The starting design is a 118-residue nanobody modelled against a GRAM domain-containing protein from a Thermoplasmata archaeon. All structures and effects on binding here are computed estimates, not measurements.

Target: MDEFVLWEGKANLKMGIVKIAGELTITNKKLSFKSLSKEIEIKMRDIIRVEIVKKIIKRIKIETANQQYLFFVPRPENVFSLIKNFAGKKEGL

Starting nanobody: QVQLQESGGGLVQAGGSLRLSCAASGTTDSIILMGWYRQAPGKEREFVATILFNGFTNYADSVKGRFTISRDNAKNTVYLQMNSLKPEDTAVYYCAVYVDSPGPKGYWGQGTQVTVSS

Folding the sequences together gives this model.
């Protein structure tokens, strides 16, 4: 079963009032966010909803059964469209 | 079964340009994403650029502003225009596609060598 990197780039993860800078890697199976202080993995199959939250600065909201994540990324419409195509799908065997 | 045919690699002087092509055949399924990856000797394969079926693109930081990915959906072909080439761009370049299929979904090409001389 092949895993493909679909997107890599800098991102900020919002945690309450704090933004944590890191690198976000998106594959067909997951989002992986890594920073100096935090590592987060979000499986595509666990994503219930993805949306663009339109405030002063657009951000991508990713919802799972247990948690919500807010990411600031460059060109959020492109990243949103990418995640939308893979979110909630069971990846092969 | 998807088959990928790459072309356009070669030897070029630094500052020069090359255009890679990759044609996908053997499927009637929608090709969601096409992309380019590269592997230099002694290094891991790295992401270069991807393009979605709707034309949205993403690039590795190391190639932004120099490389342009595009696709022709009628021909199921992805292109990589590589400008302002540097010796650090020397690698085997692989095309990959991800299809919307109930069976196997991801496919790699055989690779094409790009060599940039100083």
């Amino acid at each position: 079963m092949d895993e493909f990197v679909l997107w890599e780039g800098k991102a900020n993860l919002k945690m309450g009032i704090v933004k944590i800078a890191g690198e976000l890697t998106i594959t067909n199976k997951k989002l992986s966010f890594k920073s100096l202080s935090k590592e987060i993995e979000i499986k595509m199959r666990d994503i219930i909803r993805v949306e663009i939250v339109k405030k002063i600065i657009k951000r991508i909201k990713i919802e799972t059964a247990n948690q919500q994540y807010l990411f600031f990324v460059p060109r959020p419409e492109n990243v949103f469209s990418l995640i939308k195509n893979f979110a909630g799908k069971k990846e092969g065997l | 079964q998807v088959q990928l045919q790459e072309s356009g690699g070669g030897l070029v002087q630094a500052g020069g340009s090359l255009r890679l092509s990759c044609a996908a055949s053997g499927t009637t399924d929608s090709i969601i994403l096409m992309g380019w990856y590269r592997q230099a000797p002694g290094k891991e394969r790295e992401f270069v650029a991807t393009i979605l079926f709707n034309g949205f693109t993403n690039y590795a930081d190391s190639v932004k502003g120099r490389f342009t990915i595009s696709r022709d959906n009628a021909k199921n072909t992805v292109y990589l225009q590589m400008n302002s080439l540097k010796p650090e761009d020397t690698a085997v370049y692989y095309c990959a596609v991800y299809v919307d299929s109930p069976g196997p979904k991801g496919y790699w090409g055989q690779g094409t060598q790009v060599t940039v001389s100083s």

Numbering runs sequentially along each chain, not by an antibody scheme. The nanobody's Tyr37, Phe47, Thr50 and Asn58 lie along the target's N-terminal stretch, from Val5 to Trp7, while its Ala96, Tyr98 and Trp108 gather around target Phe4. CDR1 and CDR2 also reach the target helix bearing Asn78, Leu82 and Asn85. Each trial alters the template, meaning the best design so far.

Which direction does binding move with Leu52Val? This CDR2 leucine rests on target Ser81 and Leu82.

Prediction: Nowhere; it stays about flat, and the template stands. Valine only grazes Leu82, so the leucine's fuller contact seems dispensable.

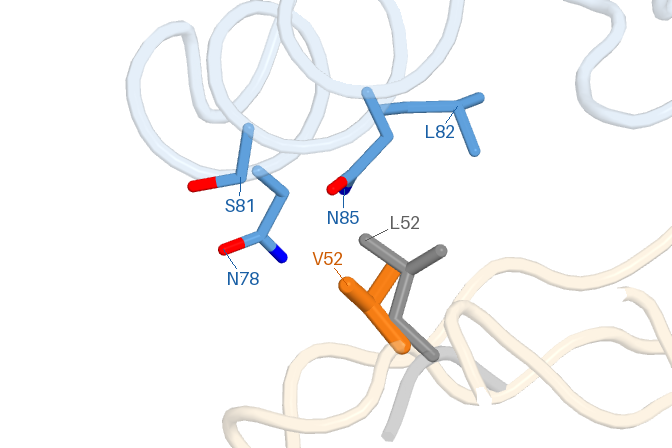
Leu52Val beside target Ser81 and Leu82, with the old side chain gray, the new one orange and target residues blue. The close-ups each come from a single predicted structure, whose polar contacts are dashed; a bond that most other predictions lack is treated as absent in the text.

If the template acquires Tyr98Arg, where does binding go? The CDR3 tyrosine lies against target Phe4, Asn28 and Phe86.

Prediction: Downward, most likely. The model finds no reliable placement for the nanobody, perhaps because a charge is poorly accommodated between phenylalanines.

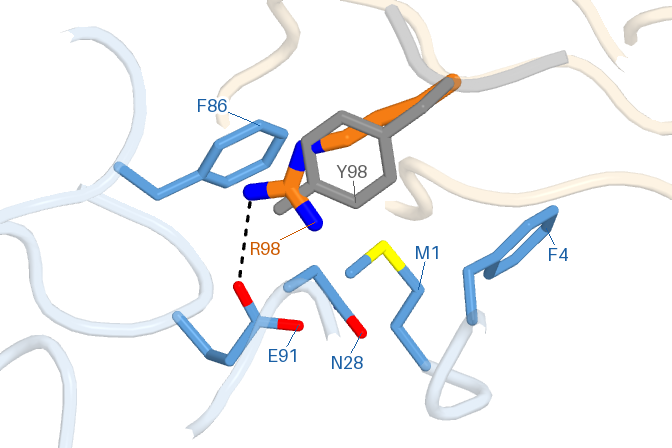
Tyr98Arg with target Phe4, Asn28 and Phe86.

Is binding impaired by Tyr98Ile, replacing that same tyrosine?

Prediction: Not at all; it is greatly enhanced, and this becomes the template. Isoleucine keeps target Phe4 and Phe86 but leaves Asn28. Binder Pro104 gains Phe86, and binder Asn58 trades its hydrogen bond to Trp7 for one to the Glu8 backbone. The patch probably prefers a side chain without a polar tip.

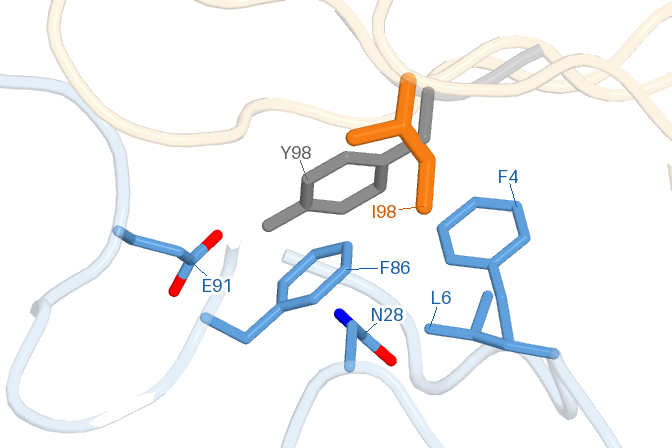
Tyr98Ile among target Phe4, Leu6 and Phe86.

What does Leu33Arg + Pro102Gln do to complex formation? Leu33 in CDR1 sits on target Leu6, while Pro102 in CDR3 has no lasting contact.

Prediction: Complex formation is strongly disfavoured, and no dependable pose emerges. A charge against Leu6 is a plausible cause, though losing the proline could also matter.

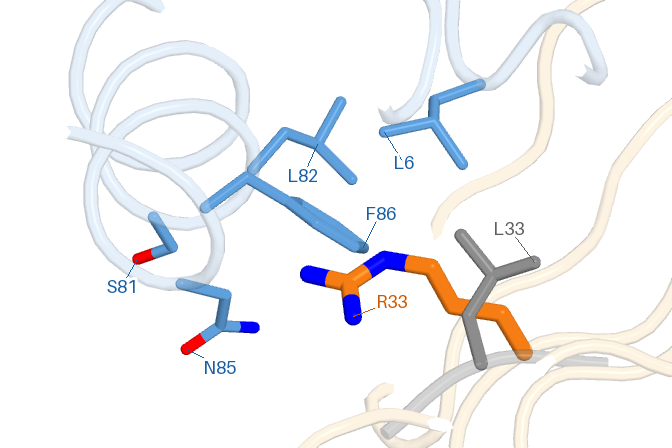
Leu33Arg near target Leu6, Leu82 and Phe86.

Which way does binding move with Phe53Asn + Phe56Tyr? In CDR2, Phe53 brushes target Asn85 and Phe56 leans on Asn78.

Prediction: Upward, and both substitutions enter the template. Asn53 makes no steady contact, Tyr56 stays on Asn78, and binder Leu52 leaves Ser81. Shedding an underused hydrophobic ring may help, as may the added hydroxyl, but their effects cannot be separated.

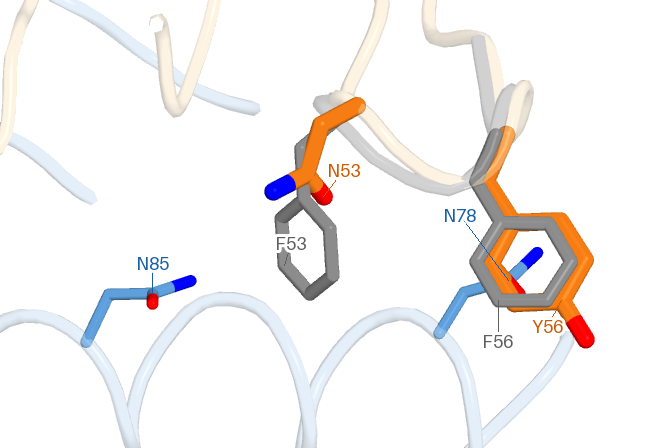
Phe53Asn + Phe56Tyr with target Asn78 and Asn85.

Suppose the template acquires Asn58Arg: where does binding go? This CDR2 asparagine touches target Trp7 and hydrogen-bonds to the Glu8 backbone.

Prediction: Sharply downward, most likely. The nanobody has no convincing pose, suggesting that a long, charged side chain cannot replace a short one fitted against the strand.

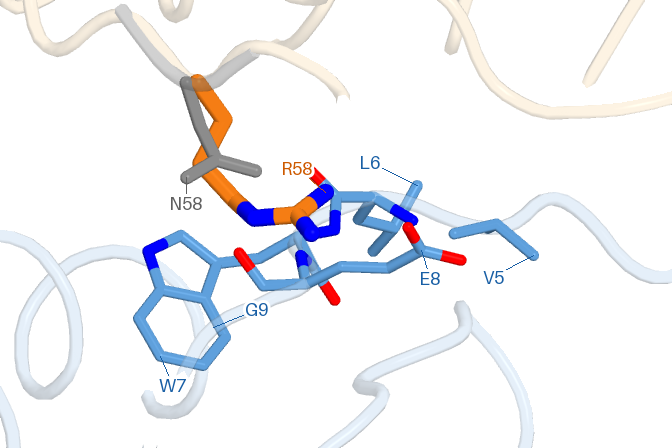
Asn58Arg, laid onto the earlier design's pose, near target Trp7 and Glu8.

Is binding impaired by Tyr56Gln, which removes the ring resting on target Asn78?

Prediction: Yes, impaired. Glutamine still touches Asn78 and even hydrogen-bonds to its backbone, but a broad aromatic face apparently serves this helix better.

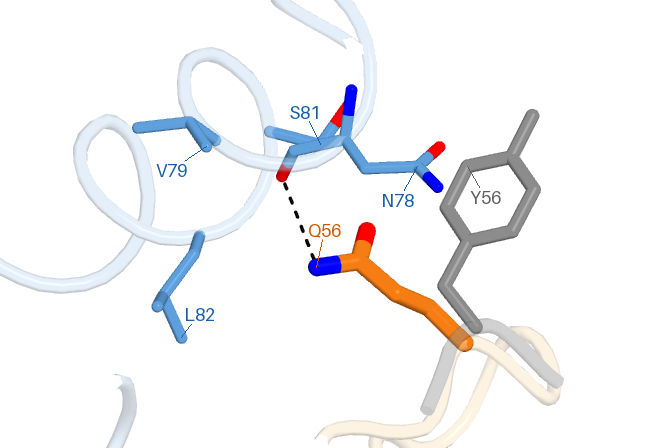
Tyr56Gln beside target Asn78 and Val79.

How does complex formation respond to Asn58Gln, which lengthens the amide at target Trp7 and Glu8?

Prediction: It is disfavoured. Glutamine keeps those contacts and adds a hydrogen bond to Trp7, while binder Lys105 reaches Leu93. The contacts do not explain the loss, though as with arginine, extra length may fit poorly.

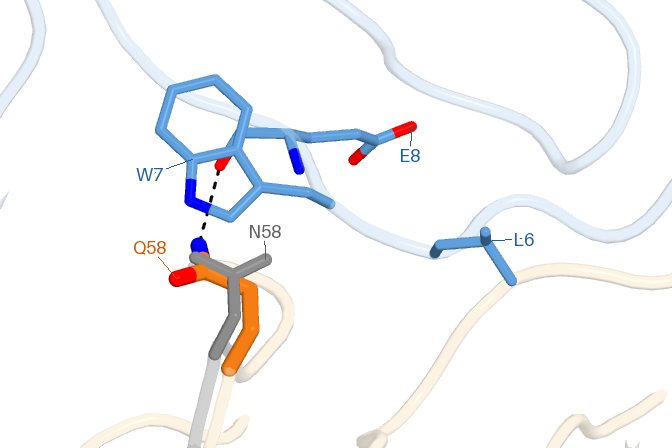
Asn58Gln against target Leu6, Trp7 and Glu8.

Which direction does binding take with Lys105Gly + Tyr107Val? These CDR3 residues only skim target Met1 and Phe4, respectively.

Prediction: Steeply downward. Both light contacts persist, and binder Phe47 and Tyr56 gain Leu6 and Ser81, so the cause is not evident at the interface. The pair may loosen or reshape CDR3.

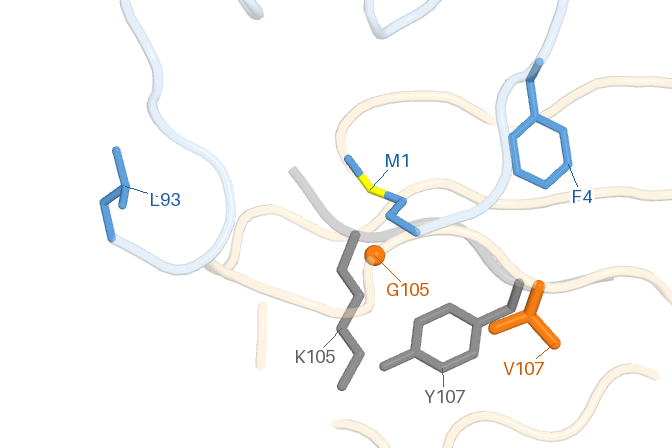
Lys105Gly + Tyr107Val with target Met1, Phe4 and Leu93.

If the template takes on Ala96Asp, where does binding head? This small CDR3 residue sits against target Phe4.

Prediction: Far downward, most likely. The nanobody docks differently, with Asp96 forming a salt bridge to target Arg75 and a hydrogen bond to Asn78. The original arrangement probably cannot bury a carboxylate against Phe4.

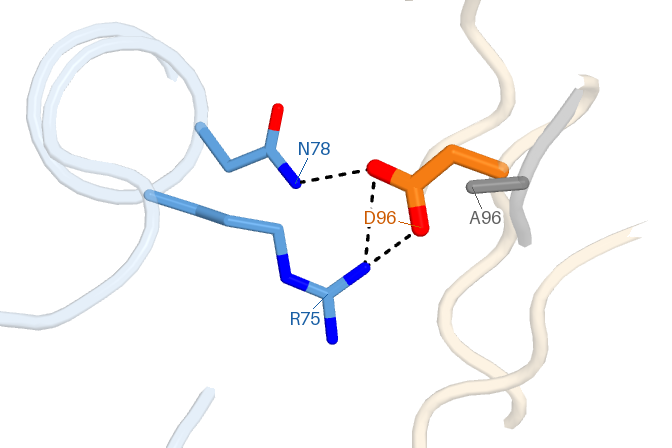
Ala96Asp near target Arg75 and Asn78, with the old binder laid onto the new pose.

Is binding impaired by Ile32Val, trimming the CDR1 side chain that meets target Asn85?

Prediction: Yes, it is weakened. Valine still meets Asn85, and binder Asp100 gains a salt bridge to Lys89. The missing methyl group may leave a looser fit against the helix.

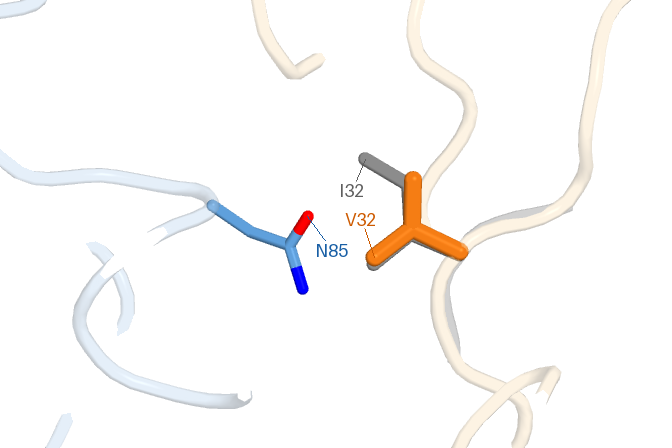
Ile32Val beside target Asn85.

What becomes of complex formation with Leu52Ala + Ile98Leu? Leu52 contacts target Leu82, and Ile98 contacts Phe4 and Phe86.

Prediction: It is strongly disfavoured. Leu98 keeps both phenylalanines, but Ala52 falls short of the target, binder Ile32 loses Asn85, and binder Ala96 loses Phe4. Either a gap at 52 or the altered branching at 98 could unsettle the fit.

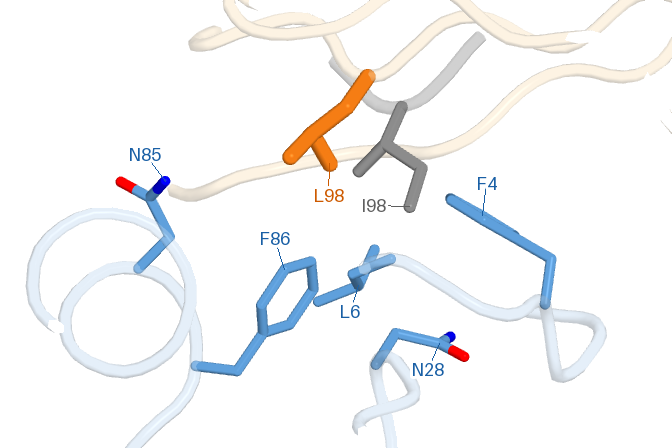
Ile98Leu among target Phe4, Leu6 and Phe86.

Which way does binding move with Tyr107Ile, where the tyrosine just grazes target Phe4?

Prediction: Downward. Isoleucine grazes Phe4 too, leaving the loss unexplained by contacts. Together with the earlier pair containing valine, this suggests the tyrosine may support CDR3 itself.

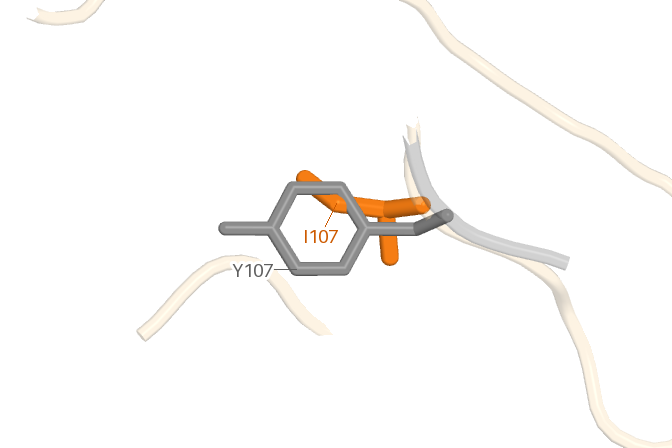
Tyr107Ile, with no target residue close enough to be drawn.

Imagine the template with Leu52Trp, enlarging the residue on target Leu82: where does binding go?

Prediction: Downward, most likely. Tryptophan spans Leu82 and Leu6, but binder Ile32 loses Asn85. Since valine is tolerated, the site seems to suit moderate size, and the large ring may push CDR1 off the helix.

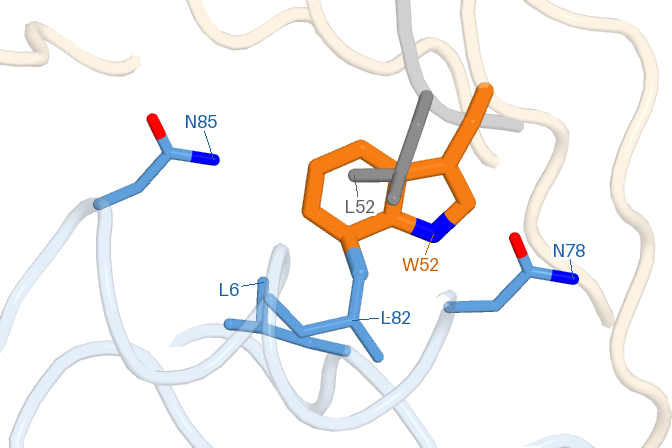
Leu52Trp with target Leu6, Leu82 and Asn85.

Is binding impaired by Gly103Pro, at a CDR3 position with no persistent target contact?

Prediction: Yes, impaired. Proline gains a contact with target Gly92, but the loop may need a backbone shape that glycine allows and proline forbids.

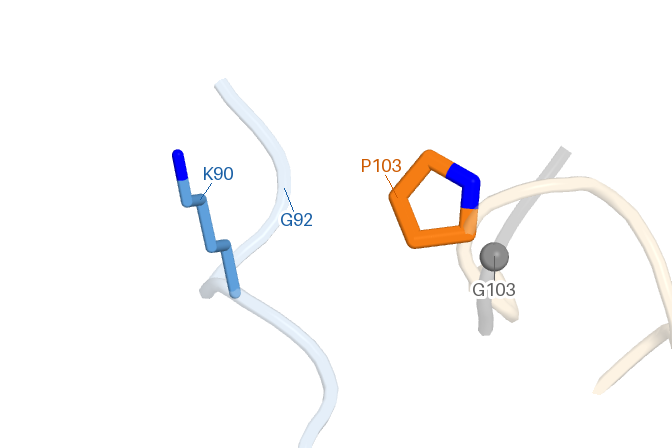
Gly103Pro near target Lys90 and Gly92.

What is the effect of Ile98Trp on complex formation? The isoleucine nestles against target Phe4 and Phe86.

Prediction: Complex formation is favoured, and the template takes Trp98. Its ring keeps both phenylalanines and adds Leu6. Binder Leu33 gains Leu82, Arg45 gains Phe4 and Asn54 hydrogen-bonds to Asn78, while binder Trp108 loses a hydrogen bond to Asp2. The indole probably fills the hydrophobic patch more fully, without tyrosine's projecting hydroxyl.

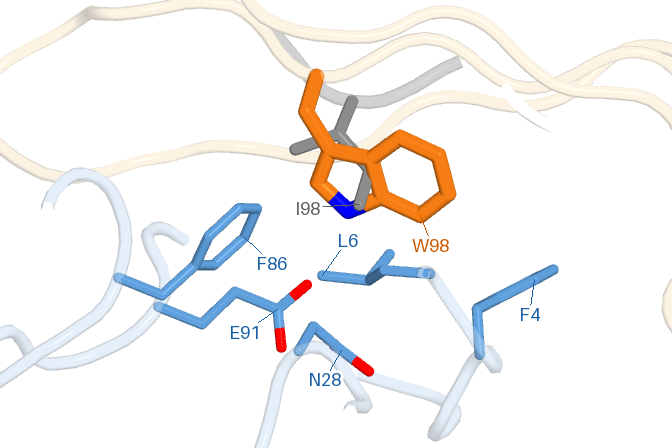
Ile98Trp among target Phe4, Leu6 and Phe86.

Which direction does binding move with Asp100Pro? This CDR3 aspartate has no steady partner on the target.

Prediction: Upward, and Pro100 joins the template. It has no steady partner either, so any benefit is presumably indirect, from stiffening the loop or removing a charge.

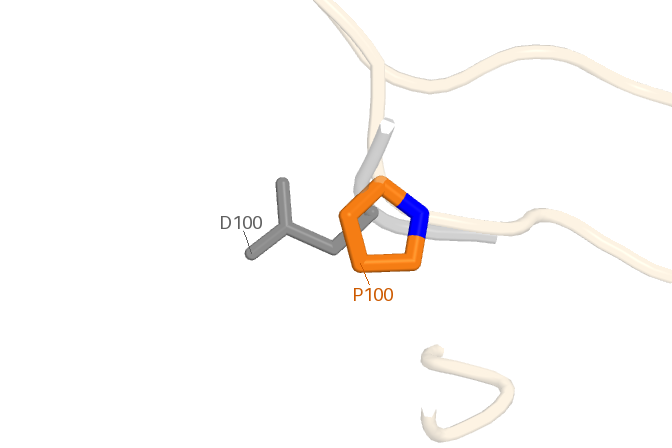
Asp100Pro, with no target residue near enough to be drawn.

The best design overall carries Phe53Asn + Phe56Tyr + Tyr98Trp + Asp100Pro. It is predicted to bind far better than the start, and its interface is modelled with confidence.

Final nanobody: QVQLQESGGGLVQAGGSLRLSCAASGTTDSIILMGWYRQAPGKEREFVATILNNGYTNYADSVKGRFTISRDNAKNTVYLQMNSLKPEDTAVYYCAVWVPSPGPKGYWGQGTQVTVSS

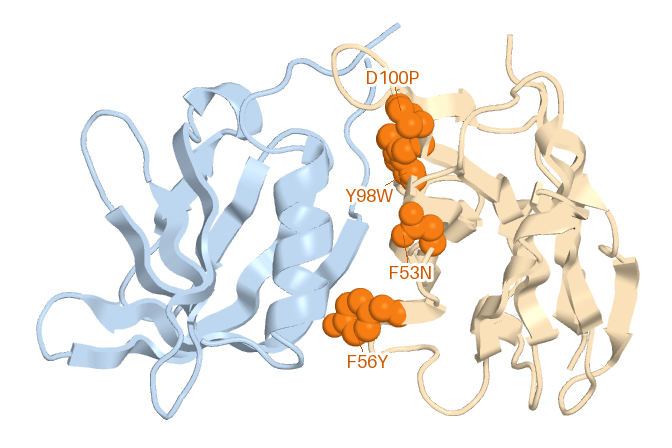
The whole final complex, with the target pale blue, the binder pale orange and side chains that differ from the start as orange spheres.

What, then, does this target want? The predictions favour hydrophobic cover for its Phe4, Leu6 and Phe86: tryptophan at binder position 98, with Leu33 and Trp108 alongside and a small alanine at 96. Along its N-terminal stretch, the favoured design hydrogen-bonds to the backbone through Tyr37, Arg45, Thr50 and a short Asn58. Against its helix, the predictions favour isoleucine at binder position 32, a medium aliphatic residue at 52 and an aromatic ring at 56. In CDR3 they favour Pro100, Gly103 and Tyr107, with Pro104 and Lys105 meeting the target's C-terminal tail.

They disfavour charges at 96 and 98, and possibly 33, along with longer side chains at 58, tryptophan at 52 and proline at 103. An added hydrogen bond or salt bridge does not by itself improve predicted binding; the fit of the whole surface appears to matter more.